Engineer: The target is a DUF3343 domain-containing protein from Clostridium.

Target sequence: MDKYYILVFNNTHEAMKAESVCKSEKIKPTMMPTPSYITKSCGISLKVDEIQFKNVKELINNEKFTIKSIYLKDKTSYCEVSI

Starting binder: GEEEEEEELEKIIRRIVRLLKRYGYDRFIEELEEIAKLIKKAIRKGKMTYEEAINLLKSFFKELKEAAKGGDPEKIIRVLFRYLRELFRELLRQ

Predicted complex (target, then binder):
């Protein structure tokens, strides 16, 4: 799977809250190291499959947890996305 | 006394920092600093003794060392999260 979303957080509390909320909604994000080019952020990010991102986006828009930024990883490229 | 226990706490934290750097996991030092901050907060609020904190950090060091040898950063992250969750739970305990 070459295409996925990366949720980036300001701190570990945000990352832990996001993981907890996702699990309670039966969404299984994968924990991953934050890509090194993303600075001033928590070193822990959440990887979310493209299929599940629609549900995750809804949780963020309903303020169930807080994030700093979202990146779309497509093969070798990264781009920040807005929701 | 208390100052000697605080020094022992800092010694273990420094050992964990060296462990992370040795295995190339410098990027998780901020998470380690958060764990250290939560331990100190738990002690200050009377939720944890220095003895309990020292034992917690020794266990944390052991688990991190084992995870680091595996070369899988997800294992490191899993250990970090488990200890962070335990510390948040202690701070919220009434």
């Amino acid at each position: 799977m070459d295409k996925y979303y990366i949720l980036v957080f300001n701190n570990t509390h945000e990352a832990m809250k996001a993981e907890s909320v996702c699990k309670s909604e039966k969404i299984k994000p994968t924990m991953m190291p934050t890509p090194s080019y993303i600075t001033k952020s928590c070193g822990i990010s959440l990887k979310v499959d493209e299929i599940q991102f629609k549900n995750v986006k809804e949780l963020i828009n309903n303020e169930k947890f807080t994030i700093k930024s979202i990146y779309l990883k497509d093969k070798t490229s990264y781009c920040e996305v807005s929701i | 006394g208390e100052e000697e226990e605080e020094e022992e706490l800092e010694k273990i934290i420094r050992r964990i920092v060296r462990l992370l750097k040795r295995y190339g996991y410098d990027r998780f030092i901020e998470e380690l600093e958060e764990i250290a901050k939560l331990i100190k907060k738990a002690i200050r609020k009377g939720k944890m003794t220095y003895e309990e904190a020292i034992n917690l950090l020794k266990s944390f060091f052991k688990e991190l060392k084992e995870a680091a040898k595996g070369g899988d950063p997800e294992k490191i992250i899993r250990v970090l999260f488990r200890y962070l969750r335990e510390l948040f739970r202690e701070l919220l305990r009434q």

All structures and binding outcomes here are computed predictions, not measurements.

What does R27K+L84A do to the binder?

Analyst: It is predicted to be harmful, so the starting binder remains the parent sequence. R27, in helix 2, lies against target P33 and hydrogen-bonds to the target's T34 backbone, while L84, in helix 4, covers target T12 and M16. Alanine probably sacrifices that packing, but the mutant cannot be placed reliably, and either substitution could be responsible.

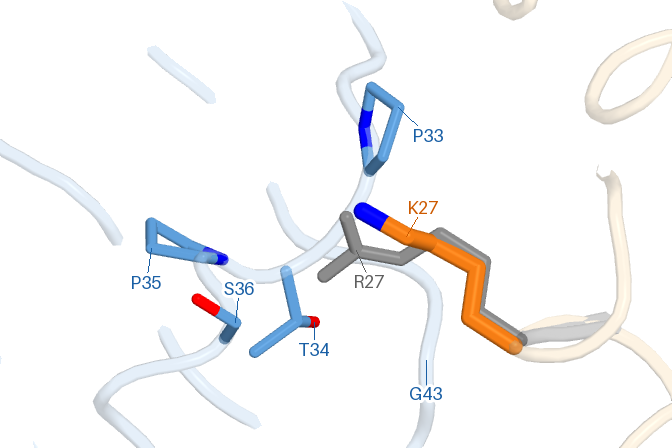
R27K near target P33 and T34, with the old side chain gray, the new one orange and target residues blue. Throughout, dashed lines are the polar contacts of just the one model drawn; a bond that most other predictions lack is treated as absent in the text.

Engineer: What about E31N+I77V+L84Y?

Analyst: This mutant is predicted to bind more tightly and becomes the parent sequence. In helix 2, N31 keeps glutamate's contact with target I44 and its hydrogen bond to the G43 backbone, adding one to T12. In helix 4, V77 meets the same hydrophobic patch as isoleucine: target M31, M32, P33 and I44. Y84 retains leucine's contacts and hydrogen-bonds to target H13. Binder E34 also engages target N11 and T12. The added polar contacts may explain the gain, though no substitution is isolated.

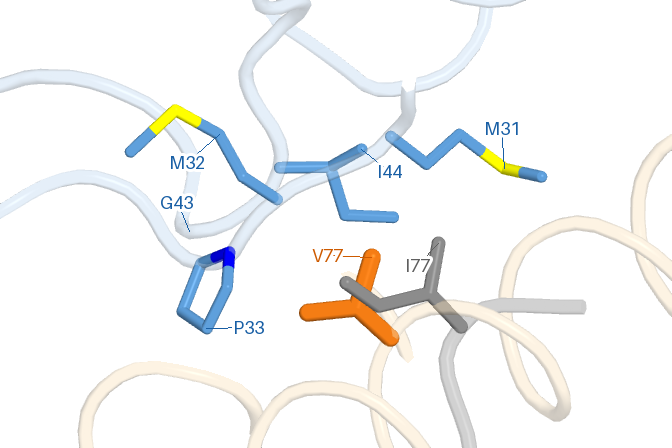
I77V beside target M31, M32, P33 and I44.

Engineer: And E34L+F81Q+R85F?

Analyst: Predicted binding is far weaker, and the parent stays. E34, in helix 2, hydrogen-bonds to target T12. In helix 4, F81 covers a patch around target M16 and M31, and R85 forms a salt bridge with target E19. Each substitution changes the chemistry behind those contacts, although no dependable bound arrangement emerges to show which matters.

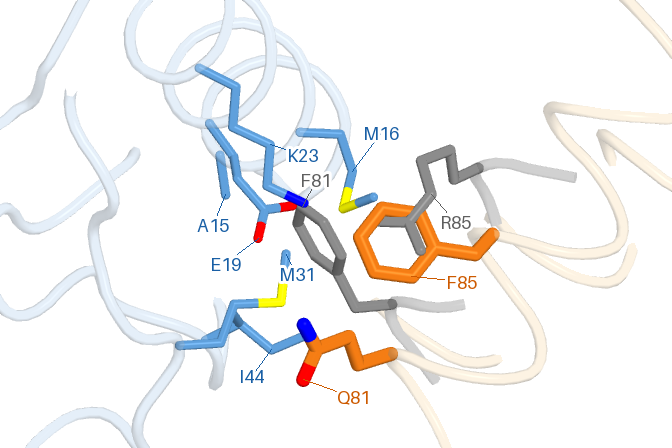
F81Q+R85F with target M16, E19, K23 and M31.

Engineer: How does E34K+E74I fare?

Analyst: It is predicted to be very harmful and is dropped. The binder's E34 accepts a hydrogen bond from the target's T12 backbone, which lysine cannot do, and E74, in helix 4, touches target P33. Losing that bond is a plausible cause, but the mutant's placement is uncertain.

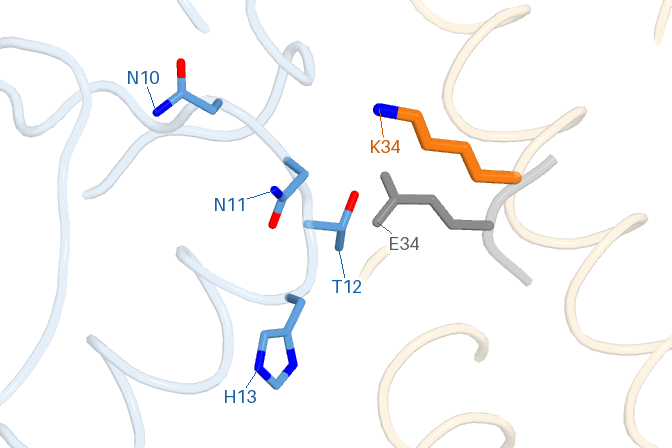
E34K near target N11, T12 and H13.

Engineer: What happens with E4P+E30S?

Analyst: The pair is predicted to be helpful and is carried forward. Position 4, in helix 1, has no lasting target contact with either residue. Position 30, in helix 2, goes from no lasting contact to grazing target C42. These contacts do not explain the gain.

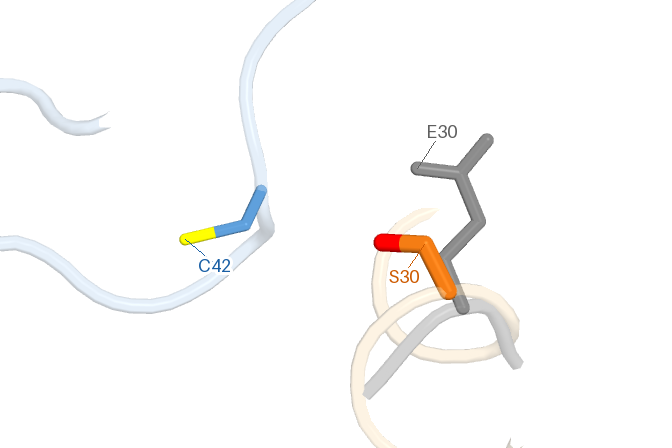
E30S beside target C42.

Engineer: And S30I+N31S?

Analyst: Predicted binding is about the same, so the parent sequence stands. I30 rests against target S41 and C42. S31 keeps the hydrogen bond to target T12 but loses asparagine's contacts with G43 and I44. A gain at one position may offset a loss at the other.

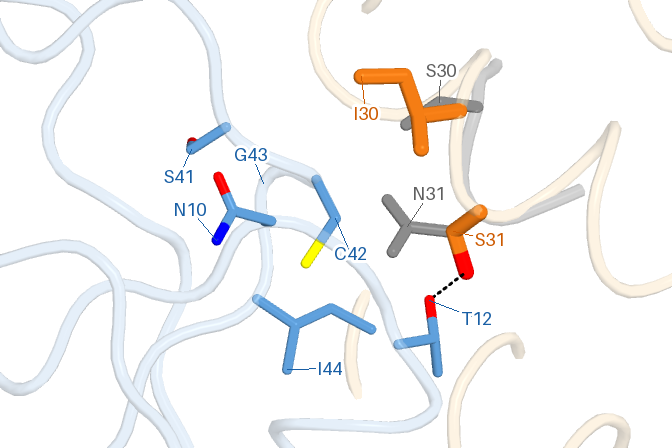
S30I+N31S with target T12, S41, C42, G43 and I44.

Engineer: What does N31P+R85N do?

Analyst: This mutant is predicted to bind far more weakly and is set aside. P31 still touches target I44, but the hydrogen bonds to T12 and G43 vanish, and proline may distort helix 2. The short, neutral N85 only brushes target M16 and E19, losing arginine's salt bridge.

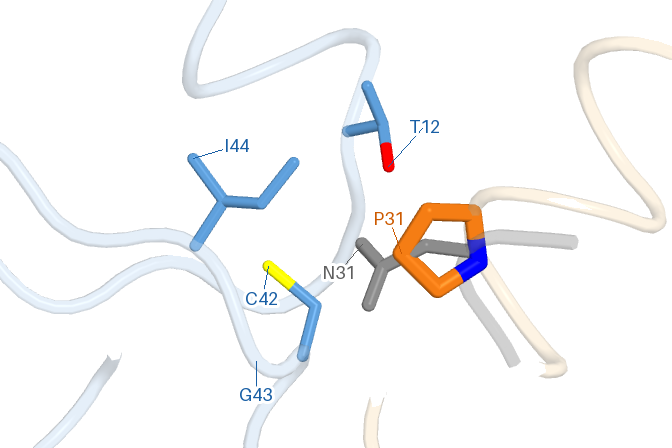
N31P near target T12, G43 and I44.

Engineer: How about E34L+V77T+Y84Q?

Analyst: Together they are predicted to be very harmful, leaving the parent in place. Leucine cannot make E34's hydrogen bonds to target T12 and H13, threonine brings a hydroxyl to V77's hydrophobic site, and glutamine lacks the ring that Y84 lays over target T12, H13 and M16. These are inferences from the parent, since the mutant has no trustworthy docking.

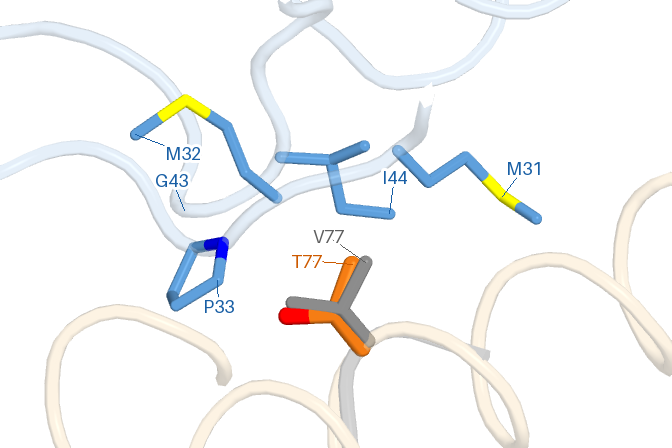
V77T, overlaid on the parent's pose, near target M32, P33 and I44.

Engineer: And E34T+Y84L?

Analyst: The mutant is predicted to bind more weakly and is not kept. Binder T34 still hydrogen-bonds to target T12 but loses glutamate's bonds to the T12 and H13 backbone. L84 keeps target T12 and M16 while giving up H13, and binder F81 loses target A15. A looser hold around target T12 and H13 is a likely cause.

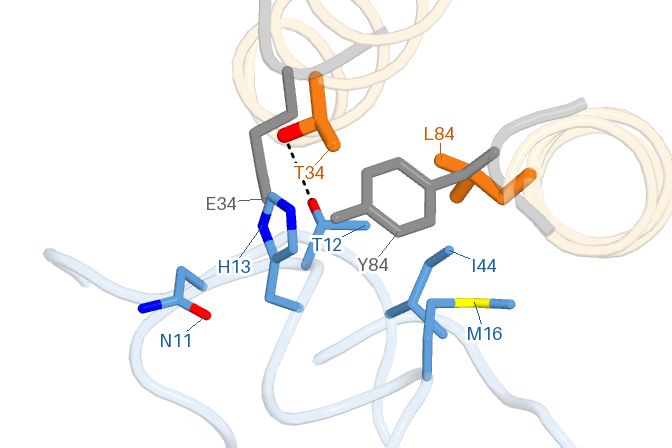
E34T+Y84L with target N11, T12, H13 and M16.

Engineer: What about N31L alone?

Analyst: It is predicted to bind far more weakly, so asparagine stays. Leucine is similar in size and still touches target I44, but its side chain cannot hydrogen-bond to T12 or G43. Binder E34 also loses its packing on target N11 and T12 and its bond to the T12 backbone. Despite new contacts from binder F28 and F81, this single substitution suggests that position 31 needs hydrogen bonding.

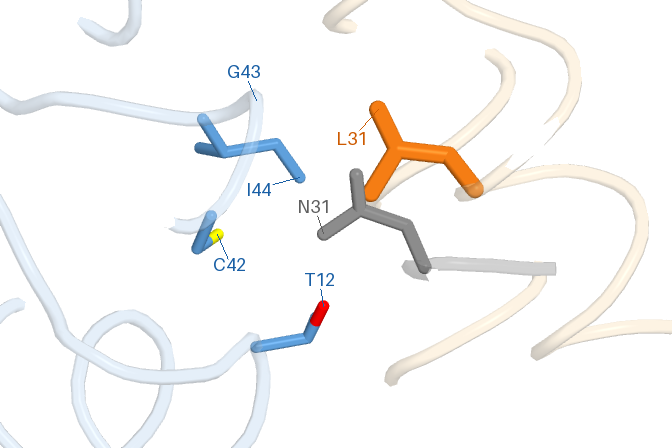
N31L beside target T12, G43 and I44.

Engineer: What does F88M do?

Analyst: It is predicted to be harmless, but brings no gain and is not adopted. F88, in helix 4, touches target H13 and M16, whereas methionine reaches only M16. Binder E34 and Y84 lose hydrogen bonds to target H13, while binder R27 gains a backbone bond with target G43, perhaps in compensation.

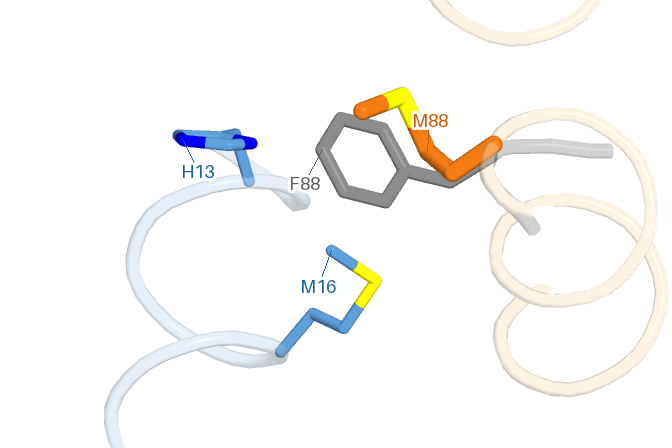
F88M near target H13 and M16.

Engineer: And R27Q?

Analyst: This mutant is predicted to bind more tightly and takes over as the parent sequence. Arginine's hydrogen bond to the target's T34 backbone disappears, and glutamine only skims target T34 and G43. That bond appears dispensable, but the contacts leave the improvement unexplained.

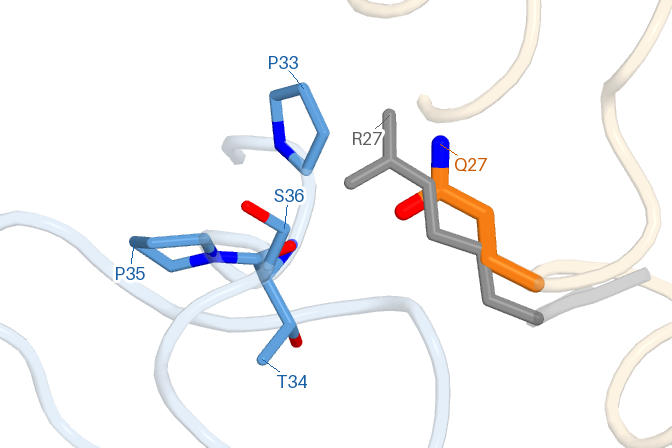
R27Q near target P33, T34, P35 and S36.

Engineer: How does E34D+F81A+R85K fare?

Analyst: The combination is predicted to be helpful, and all three substitutions are kept. D34 loses target N11 but preserves the hydrogen bonds to T12. K85 retains the salt bridge with target E19 and the contact with M16, still near the like-charged K23. A81 touches target M16 and M31, giving up A15, E19 and I44. The large ring therefore seems unnecessary here. A shorter acid might hold the same bonds with less flexibility, but the source of the gain is unclear.

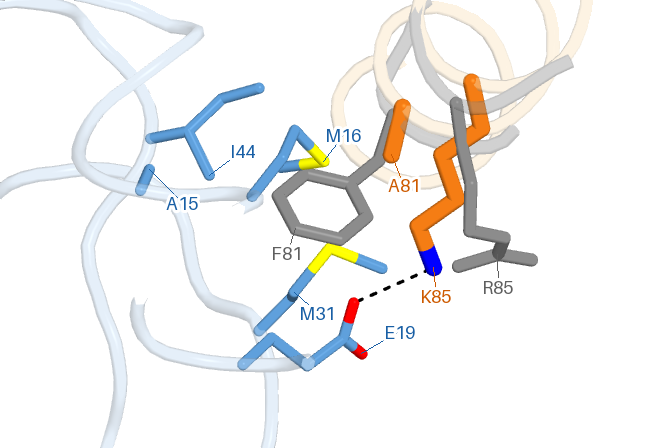
F81A+R85K with target A15, M16, E19, M31 and I44.

Engineer: What about N31Q+V77I+K85I?

Analyst: Much weaker binding is predicted, and the parent is unchanged. Glutamine may be too long for N31's hydrogen bonds to target T12 and G43, and I85 cannot form a salt bridge with target E19. Isoleucine at 77 fits the same patch in the starting binder, making it a less obvious suspect. With no reliable placement, the cause stays open.

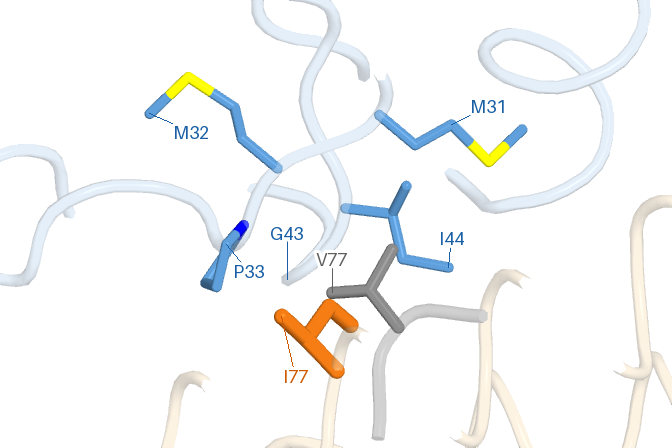
V77I beside target M31, M32, P33 and I44.

Engineer: And S30T+V77A?

Analyst: This pair is predicted to be harmful and is discarded. T30 settles against target C42, which serine only grazes, and binder Q27 gains packing on target G43. However, A77 reaches only target M31, losing M32, P33 and I44. Alanine probably leaves this hydrophobic patch underfilled.

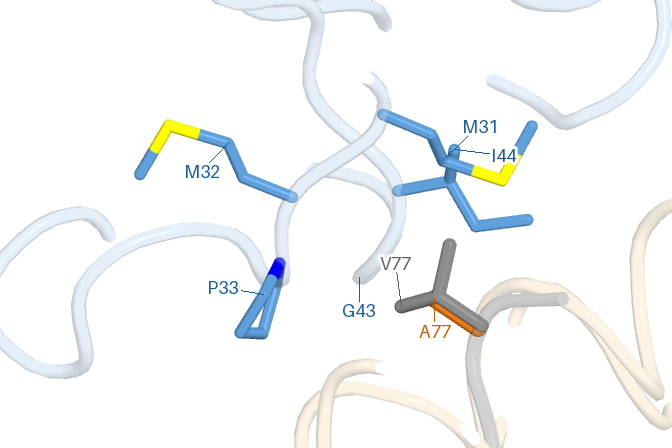
V77A beside target M31, M32, P33 and I44.

Engineer: What happens with F28Y+P73I+V77L?

Analyst: The mutant is predicted to bind more weakly, so the parent stays. In helix 2, Y28 keeps target G43 but loses P33. In helix 4, I73 touches target P33 as proline does, while L77 loses target I44. Binder Q27's backbone bond to target G43 and binder E74's contact with target P33 also go. The bulkier side chains may shift the fit, though none can be singled out.

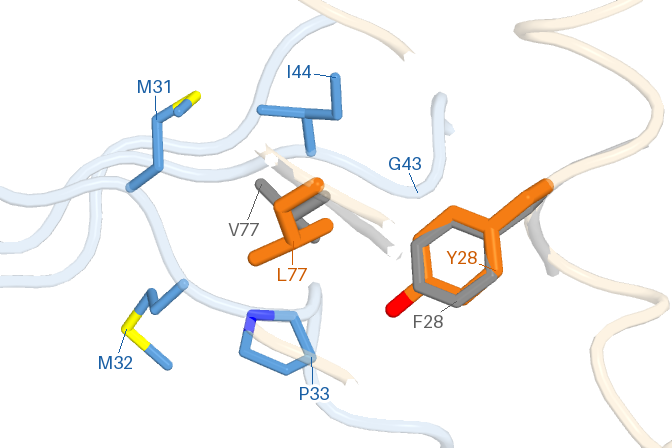
F28Y+V77L with target M31, P33, G43 and I44.

Engineer: And F28L+N31H?

Analyst: It is predicted to be very harmful and is not kept. L28 loses target P33. H31 keeps asparagine's hydrogen bonds and adds packing and a bond to the target's I44 backbone, while binder E74 gains a salt bridge with target K47. Yet binder Q27 and D34 lose their bonds to the backbone of target G43 and T12, respectively. The larger ring may displace its neighbors, so extra contacts need not mean a better fit.

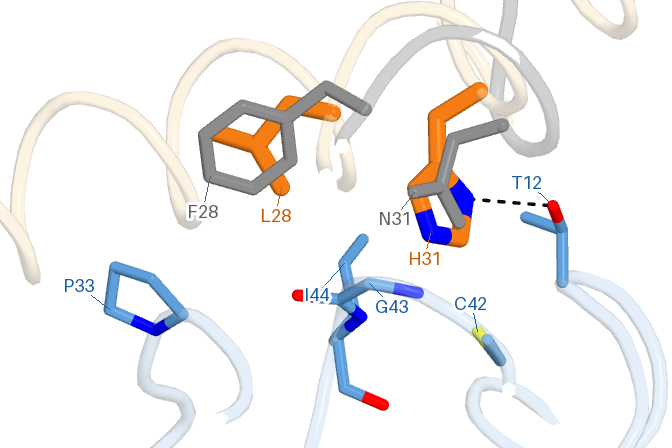
F28L+N31H with target T12, P33, C42, G43 and I44.

Engineer: Which design is best overall?

Analyst: The one carrying E4P+R27Q+E30S+E31N+E34D+I77V+F81A+L84Y+R85K. It is predicted to bind far more tightly than the starting binder, with a confidently modelled interface.

Its sequence: GEEPEEEELEKIIRRIVRLLKRYGYDQFISNLEDIAKLIKKAIRKGKMTYEEAINLLKSFFKELKEAAKGGDPEKIVRVLARYYKELFRELLRQ

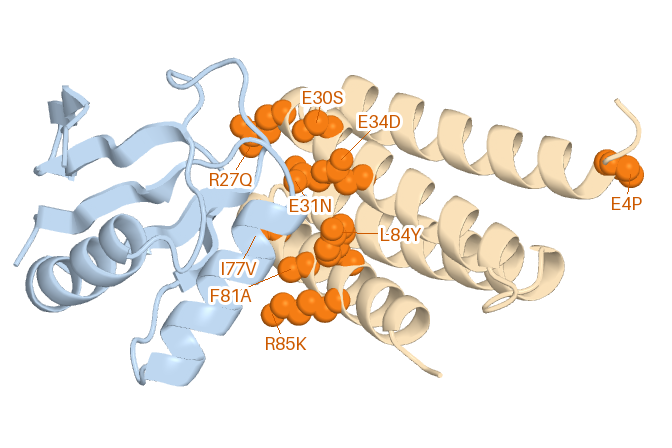
The whole final complex, with the target pale blue, the binder pale orange and substituted side chains as orange spheres.

Engineer: What does this target want from a binder?

Analyst: The predictions favor compact polar side chains on helix 2: asparagine at 31, linking target T12 and G43, and an acid at 34 that hydrogen-bonds to target T12. Nearby, they favor glutamine over arginine at 27, and the best design keeps phenylalanine at 28 against target P33 and G43.

On helix 4, they favor valine at 77 for the patch of target M31, M32, P33 and I44, tyrosine at 84 across target T12, H13 and M16, and a positive charge at 85 facing target E19. Position 81 can be as small as alanine, and 88 tolerates phenylalanine or methionine.

The clearest thing to avoid is leucine at 31. Mutants also fare worse with proline, glutamine or histidine there, without the acid at 34 or the positive charge at 85, or with alanine, threonine or leucine at 77, although those lessons come from combined substitutions and are less certain.